Target, nuclear transport factor 2 from Periophthalmus magnuspinnatus: MFSQKQHQEEAQQVGSQFVRYYYNLFDTDRQQLQNLYTPESLLYWHGEVCRGSTQISSGITNLPFNKIVHVITTDDHQLTPQNYILSMVIGQLQMDSNRPVNFHETFLLKKESQSWMLINQAFRFTS

Starting nanobody, numbered sequentially along the chain: EVQLVESGGGLVQAGGSLRLSCVASGITRDSYMMAWYRQPPGNERDWVATIILDDTSYADSVKGRFTVSRDNAKNTLYLQMNSLEPEDTATYYCWDFDYMIWGQGTLVTVSS

Co-folded model of the target and the binder:
């Protein structure tokens, strides 16, 4: 009965909140990111694939950062025909004492029950 | 299968120099971002130097003494270490950010 297209404005709000929550958790307690993934989730990291919450969490926690801060420059969010949220982020990473490095990241979010789950993700450092 | 293999470690007197190598095999394209880390005996792993394309950066403790470089034709990352101090004693590891892998490490011991 409610609109069978989810409003693009709602998708923008949810996507924005999700990516900011994701990066805050990544920067402060990245072991907790595992809870955002499913057994079917895929992370493409510079084209290499991690599958499922365990492998994805292991890859992220193995990153050799003592201190990391994500800064979002631009983010775009849209509702897909399947009612997923497709998000694109461009930003900068400050890792330890390195100069900030630009990155691009894409998220695909699926609503499961009362939660949005991260089912597809692609990350690259950029120049 | 991508592998990183470090070499060039050894025993050196304080004030001496060493050049470490990290050879990548199984890669299909040049890595965008690579780094050197070191783990002193009984301590946490510390960042040493990073190379992003041709841009380099260094931990304060090694700035001016160490130089990171690479030769993409040989798939090799280098760390030139000059004016070595006993505090530089550690196992040195290379890390590839693109493939998310570590090398096995090479031990550097700096004696007084």
């Amino acid at each position: 009965m409610f609109s069978q297209k989810q409003h693009q404005e709602e998708a923008q709000q949810v996507g924005s909140q999700f990516v900011r929550y994701y990066y805050n958790l990544f920067d402060t307690d990245r072991q907790q990111l595992q809870n955002l993934y499913t057994p079917e989730s895929l992370l493409y990291w510079h084209g290499e694939v991690c599958r499922g919450s365990t492998q994805i969490s292991s890859g992220i926690t193995n990153l050799p950062f003592n201190k990391i801060v994500h800064v979002i420059t631009t983010d775009d969010h849209q509702l897909t025909p399947q009612n997923y949220i497709l998000s694109m982020v461009i930003g900068q990473l400050q890792m330890d004492s390195n100069r900030p490095v630009n990155f691009h990241e894409t998220f695909l979010l699926k609503k499961e029950s009362q939660s949005w789950m991260l089912i597809n993700q692609a990350f690259r450092f950029t120049s | 299968e991508v592998q990183l293999v470090e070499s060039g470690g050894g025993l050196v007197q304080a004030g001496g120099s060493l050049r470490l190598s990290c050879v990548a095999s199984g890669i299909t394209r040049d890595s965008y971002m690579m780094a050197w880390y070191r783990q002193p005996p009984g301590n946490e792993r510390d960042w040493v130097a990073t190379i992003i394309l041709d841009d380099t950066s260094y931990a304060d403790s090694v700035k001016g003494r160490f130089t990171v470089s690479r030769d993409n034709a040989k798939n090799t990352l280098y760390l030139q270490m000059n004016s070595l101090e006993p505090e530089d004693t550690a196992t040195y590891y290379c890390w590839d950010f693109d493939y998310m892998i570590w090398g096995q490490g090479t031990l550097v011991t700096v004696s007084s």

All structures and changes in binding described here are predictions, not measurements.

## Variant 1: D55E

D55E leaves the modelled interface about as good as before. In the binder's CDR2, D55 forms a salt bridge with target R99, and the longer glutamate keeps it, although binder T50 loses its hydrogen bond to target N98. Either acid seems to serve. The starting design remains the running best.

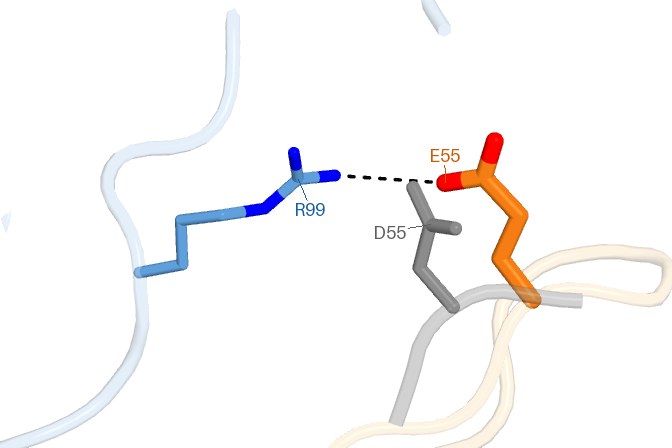
D55E beside target R99, with the old side chain in gray, the new one in orange and the target in blue. In every panel, a dashed line is a polar contact in that particular model; only those that persist from model to model count as bonds in the text.

## Variant 2: W95Q/M100F

With W95Q/M100F, the modelled interface deteriorates sharply. In CDR3, W95 lies against target L63 and P64, and M100 against target W45, G59 and L63. The variant cannot be placed reliably on the target, so its contacts are unknown. Glutamine may offer too little nonpolar surface, or the rigid phenyl ring may not fit where methionine does. Both swaps are dropped.

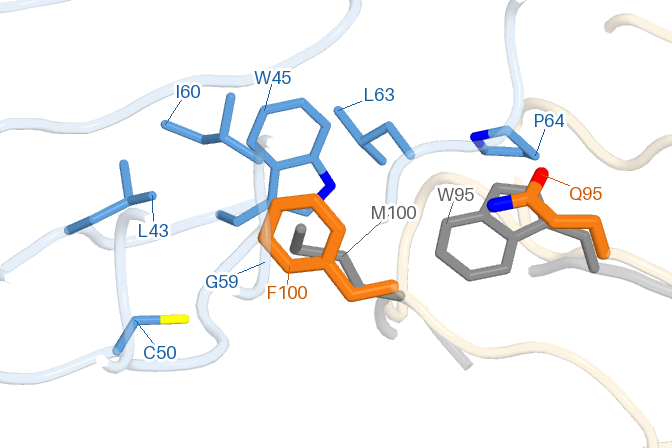
W95Q/M100F near target W45, G59, L63 and P64.

## Variant 3: S57N/M100R

S57N/M100R makes the modelled interaction stronger. In CDR2, S57 hydrogen-bonds to target N98, whereas N57 only grazes that loop. R100 retains methionine's contacts with target W45, G59 and L63, plausibly through the long aliphatic part of its side chain. Nearby, binder W95 gains target F65, and binder F97 gains target W45 and M95. Closer CDR3 packing may explain the gain, but neither swap can be credited alone. The pair enters the running best.

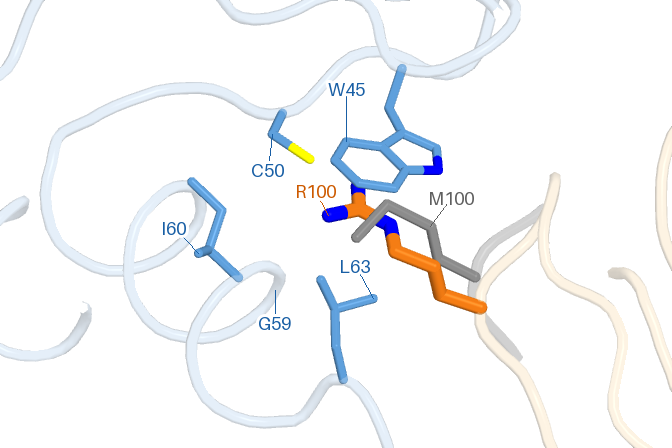
M100R among target W45, G59 and L63.

## Variant 4: D30P/R100M

The D30P/R100M variant is expected to be a weaker binder. Position 30 in CDR1 has no lasting target contact as either residue, and M100 touches the same target residues as R100. However, binder W95 loses target F65, and binder F97 loses target F123. Arginine may support the neighbouring packing better, though proline could also be straining CDR1. The running best is unchanged.

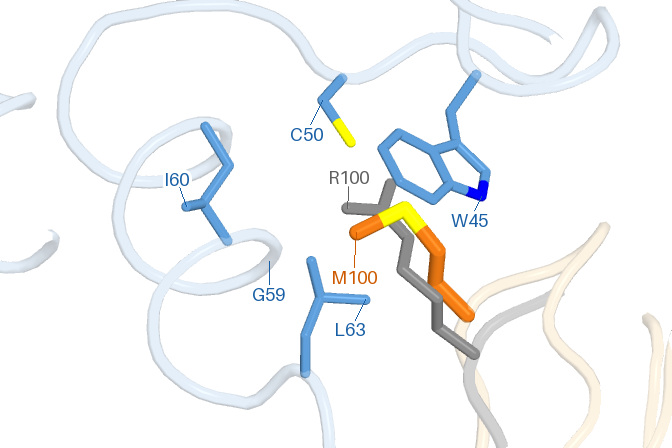
R100M beside target W45, G59 and L63.

## Variant 5: D30E/F97D

The modelled interface improves with D30E/F97D. E30, like D30, makes no steady contact. In CDR3, D97 keeps the backbone hydrogen bond to target W45 but gives up the ring's packing against target W45, H46, F65, M95, F123 and F125. CDR2 meanwhile gains contacts: I52 with target F125, L53 with target S127, and the T56 backbone with target R99. These may compensate, but the contacts do not clearly explain a gain after so much packing is lost. Both swaps are carried forward.

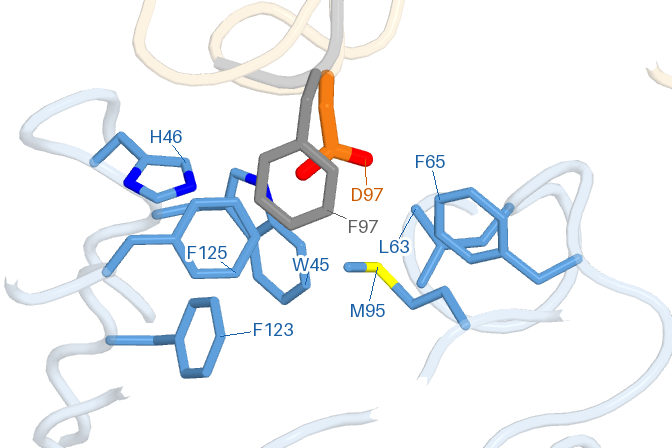
F97D facing target W45, F65, M95, F123 and F125.

## Variant 6: D97F/R100M

D97F/R100M makes the modelled interaction much weaker. The restored F97 reaches target F65 and F125, only part of its earlier patch, while M100 keeps the contacts of R100. Binder M33 loses target F65, I52 loses target F125, and T50 loses its hydrogen bond to target N98. This is another setback involving R100M, which suggests that arginine matters, though the swap is not isolated. Neither swap is kept.

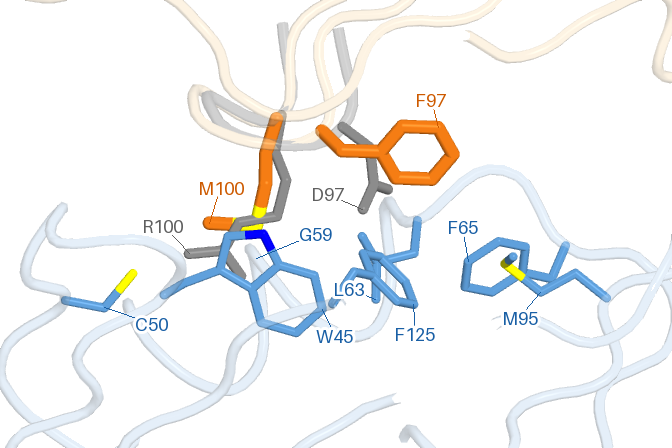
D97F/R100M with target W45, L63, F65 and F125.

## Variant 7: R29D/Y32L

With R29D/Y32L in CDR1, the modelled interface deteriorates. R29 hydrogen-bonds to the backbone of target H46 and forms a salt bridge with target E48, despite lying near the like-charged target R124. D29 holds no steady contact. L32 still rests on target H46 and F125, as tyrosine does, so the loss of arginine is the likelier cause. The running best stands.

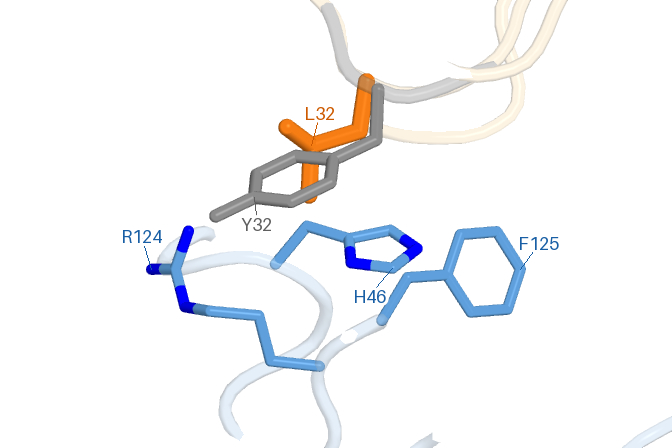
Y32L next to target H46, R124 and F125.

## Variant 8: D98S/R100F

D98S/R100F is expected to give a far weaker binder. In the running best, CDR3 residue D98 lies against target H46, and R100 against target W45, G59 and L63. The variant has no dependable binding pose. Variant 2 shares both this result and F100, which suggests that the site suits a flexible chain better than a ring, although each variant carries another swap. The pair is discarded.

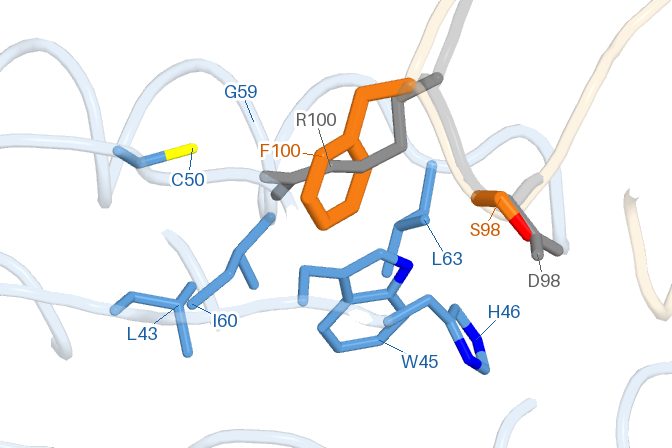
D98S/R100F near target W45, H46, G59 and L63.

## Variant 9: R29A/Y99F

The modelled interaction gets weaker with R29A/Y99F. Alanine can make neither the hydrogen bond to target H46 nor the salt bridge with target E48. In CDR3, F99 still lies against target E48 without the tyrosine hydroxyl. The visible loss is again at binder position 29, and neither swap is retained.

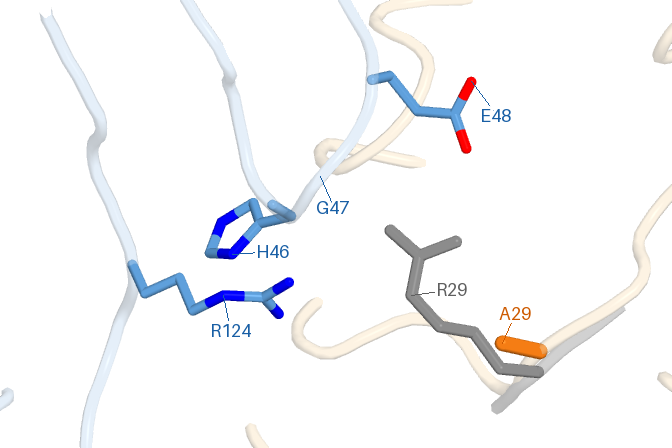
R29A beside target H46, E48 and R124.

## Variant 10: D97Y/R100M

With D97Y/R100M, the modelled interface deteriorates greatly. Y97 keeps the backbone bond to target W45 and adds packing on target P64, M95 and F125, while M100 touches what R100 did. As in variant 6, binder M33 loses target F65 and I52 loses target F125. The new ring's contacts evidently do not offset the cost, and R100M is again a shared suspect. The running best keeps D97 and R100.

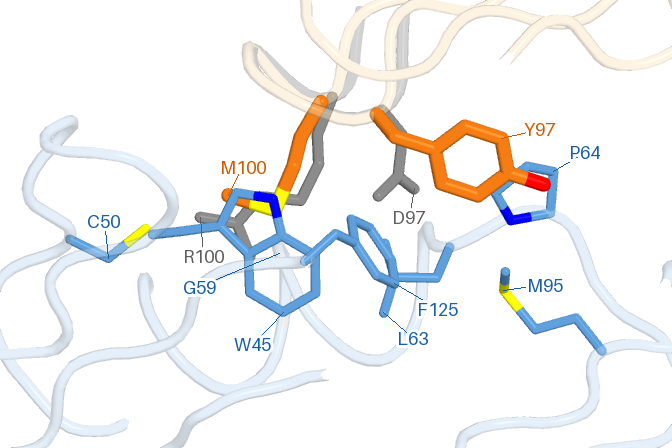
D97Y/R100M with target W45, P64, M95 and F125.

## Variant 11: Y32W/D97F

Y32W/D97F produces no clear change in the modelled interaction. W32 keeps target H46 and F125 and extends to target T126 and S127. F97, now alongside R100, packs against target W45, F65, M95, F123 and F125. Against these gains, binder W47 loses target N98, I52 loses target F125, and L53 loses target S127. The gains and losses may cancel, and the running best stays.

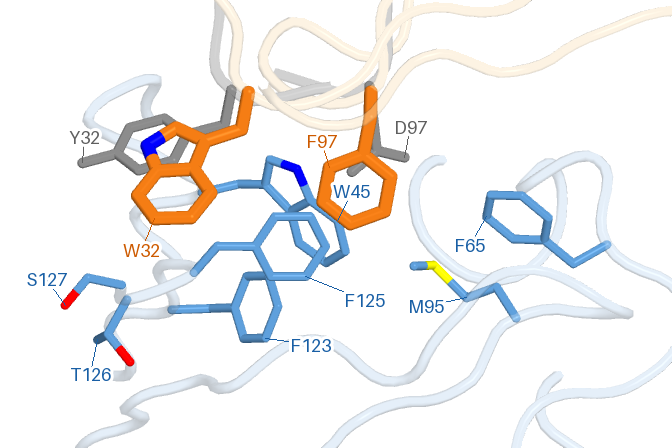
Y32W/D97F against target W45, F65, M95, F125 and S127.

## Variant 12: R29N

R29N alone is expected to make a weaker binder. Asparagine keeps neither the hydrogen bond to target H46 nor the salt bridge with target E48, and binder I52 also loses target F125. This single swap supports the reading of variants 7 and 9: position 29 appears to need arginine's reach, and perhaps its charge. R29 stays.

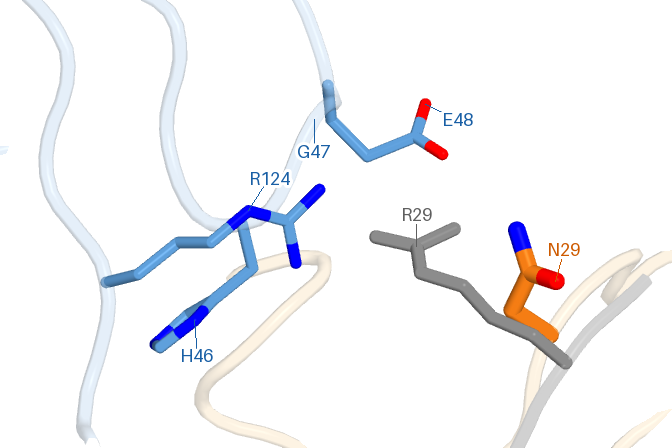
R29N near target H46, E48 and R124.

## Variant 13: L53S/Y99N

The modelled interaction becomes much weaker with L53S/Y99N. In CDR2, S53 loses leucine's contact with target S127. In CDR3, N99 only brushes target E48, which the tyrosine ring lies against. Both swaps replace a large side chain with a smaller polar one, so lost packing probably matters, though the share of each is unknown. Both are dropped.

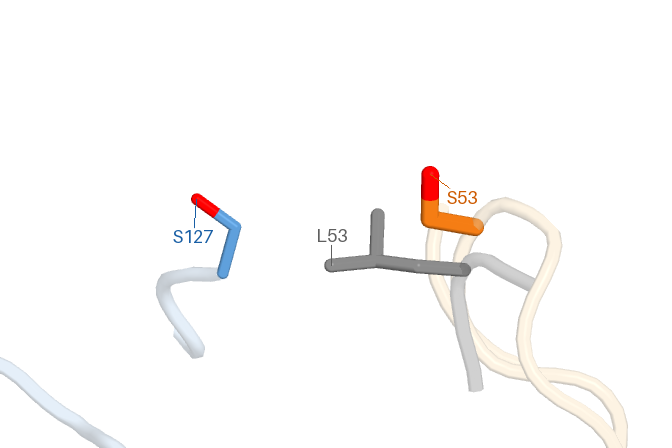
L53S beside target S127.

## Variant 14: L53G/D55P

L53G/D55P causes a large deterioration of the modelled interface. G53 has no side chain to reach target S127, and P55 touches target R99 without forming a salt bridge. The binder's T56 backbone also loses its hydrogen bond to that arginine. Glycine loosens a backbone and proline restricts it, so the shape of CDR2 may suffer too. The running best is unchanged.

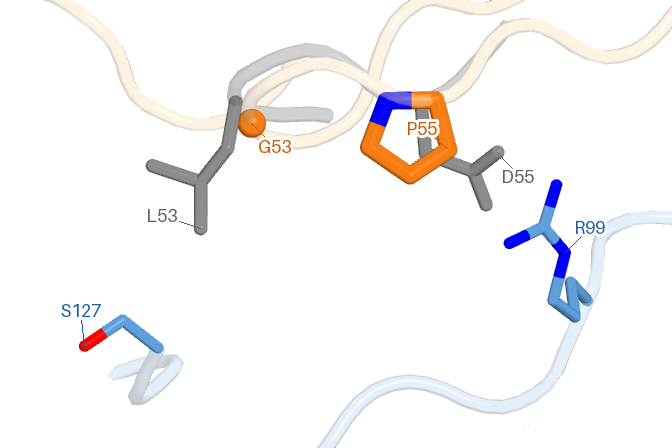
L53G/D55P with target R99 and S127.

## Variant 15: Y32F/D55T

Y32F/D55T is expected to be a weaker binder. F32 keeps target F125 but trades target H46 for V101 and S127, while binder M33 and I52 both lose target F125. T55 touches and hydrogen-bonds to target R99 but lacks the charge for a salt bridge. Either the shifted packing or the missing charge could be responsible. Neither swap is kept.

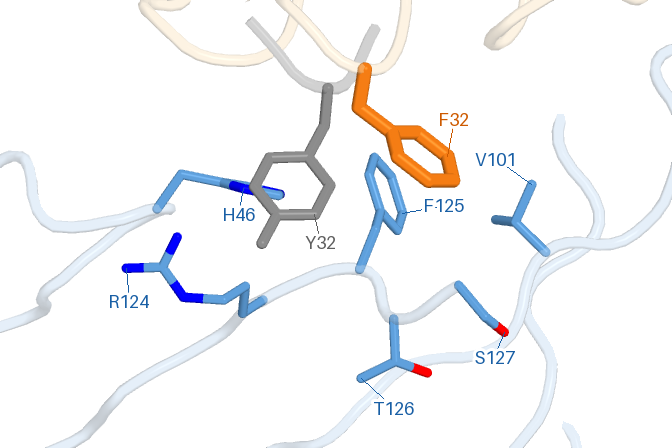
Y32F among target H46, V101, F125 and S127.

## Variant 16: Y32V/L53W

With Y32V/L53W, the modelled interface improves. The smaller V32 keeps target F125 but lets go of target H46. W53 spreads across target F125, T126 and S127, where leucine reaches only S127, although binder I52 loses target F125. The broad indole plausibly covers the end of the target chain better, and valine may leave it room. The two swaps enter the running best together.

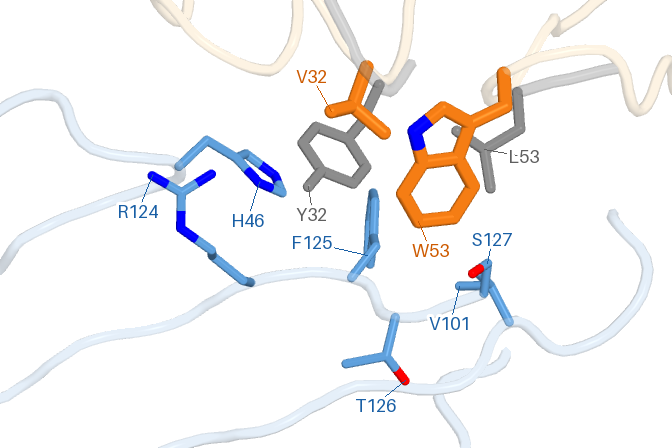
Y32V/L53W around target H46, F125, T126 and S127.

## Variant 17: T28G/D55P

T28G/D55P makes the modelled interaction far weaker. In CDR1, glycine removes only a glancing contact with target E48. The CDR2 losses are larger: P55 has no steady contact, and binder T56 and N57 lose their hydrogen bonds to target R99. As in variant 14, proline seems to disturb the loop's hold on this arginine beyond removing the salt bridge. Both swaps are discarded.

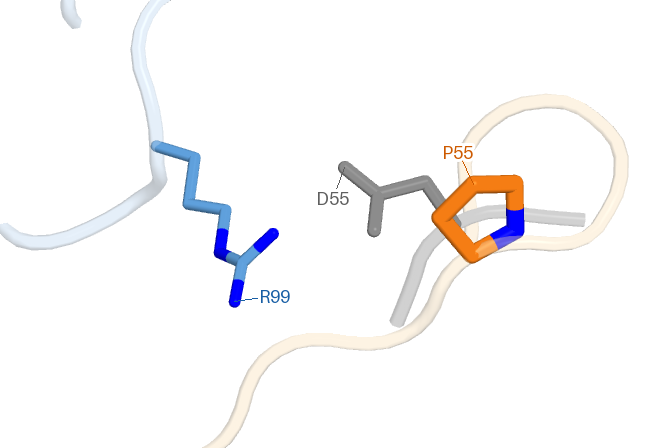
D55P near target R99.

## Variant 18: V32D/D55N

The modelled interface deteriorates with V32D/D55N. D32 exchanges packing on target F125 for a hydrogen bond to target H46 and a salt bridge with target R124. N55, similar to aspartate in size but neutral, loses the salt bridge with target R99. The new polar contacts apparently do not make up for these losses. The running best keeps V32 and D55.

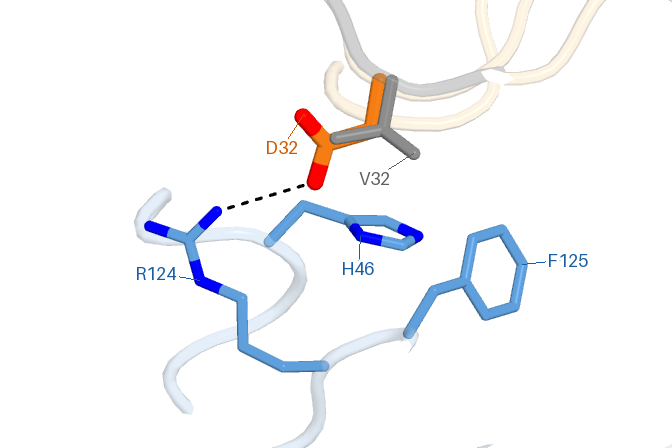
V32D beside target H46, R124 and F125.

## Variant 19: D97F

D97F alone makes the modelled interaction stronger. The backbone bond to target W45 persists, and the ring packs against target W45, H46, F65, M95, F123 and F125. Binder V32 gains target H46, and binder Y37 and D98 gain hydrogen bonds to target P64 and H46 respectively, although R29 loses its salt bridge with target E48. This largely nonpolar patch appears to suit phenylalanine when V32, W53 and R100 are present. The mixed results of variants 5, 6 and 11 suggest that the benefit depends on the other residues. The swap is kept.

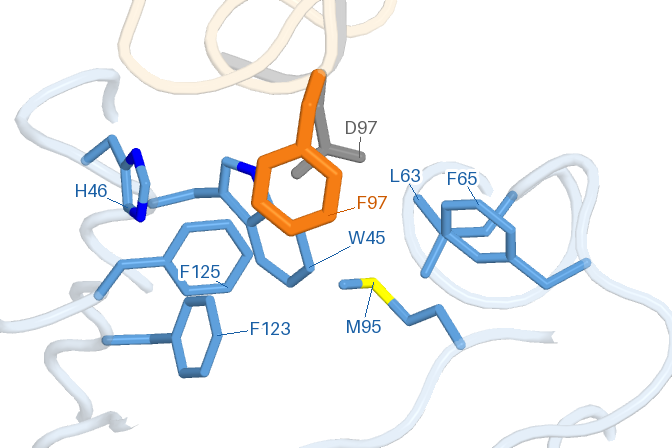
D97F against target W45, H46, F65, M95, F123 and F125.

## The resulting design

Variant 19 is the best overall and is expected to be a much stronger binder than the start, with a confidently predicted interface. It carries D30E/Y32V/L53W/S57N/M100R, and position 97 has returned to phenylalanine.

Final sequence: EVQLVESGGGLVQAGGSLRLSCVASGITRESVMMAWYRQPPGNERDWVATIIWDDTNYADSVKGRFTVSRDNAKNTLYLQMNSLEPEDTATYYCWDFDYRIWGQGTLVTVSS

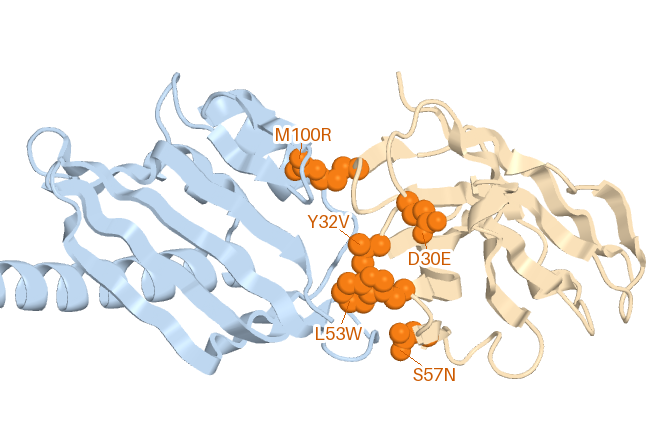
The whole final complex, with the target in pale blue, the binder in pale orange and the side chains that differ from the start as orange spheres.

## What this target wants

The predictions favor nonpolar cover for the target surface around W45, L63, P64, F65, M95 and F125. Binder M33, W95 and F97 supply much of it, with framework Y37 and W102 against target P64. At binder position 100 they favor a long, flexible side chain, preferably arginine. Near target F125 to S127, they favor tryptophan at binder position 53 paired with a small nonpolar residue at 32.

Around this patch, the predictions favor arginine at binder position 29, reaching the backbone of target H46, and an acid at 55 facing target R99, supported by hydrogen bonds from binder T56 and N57. An aromatic ring at binder position 99 keeps contact with target E48.

They disfavor short side chains at binder position 29. On the evidence of paired swaps, they also disfavor serine or glycine at 53, neutral residues and especially proline at 55, and phenylalanine or a return to methionine at 100.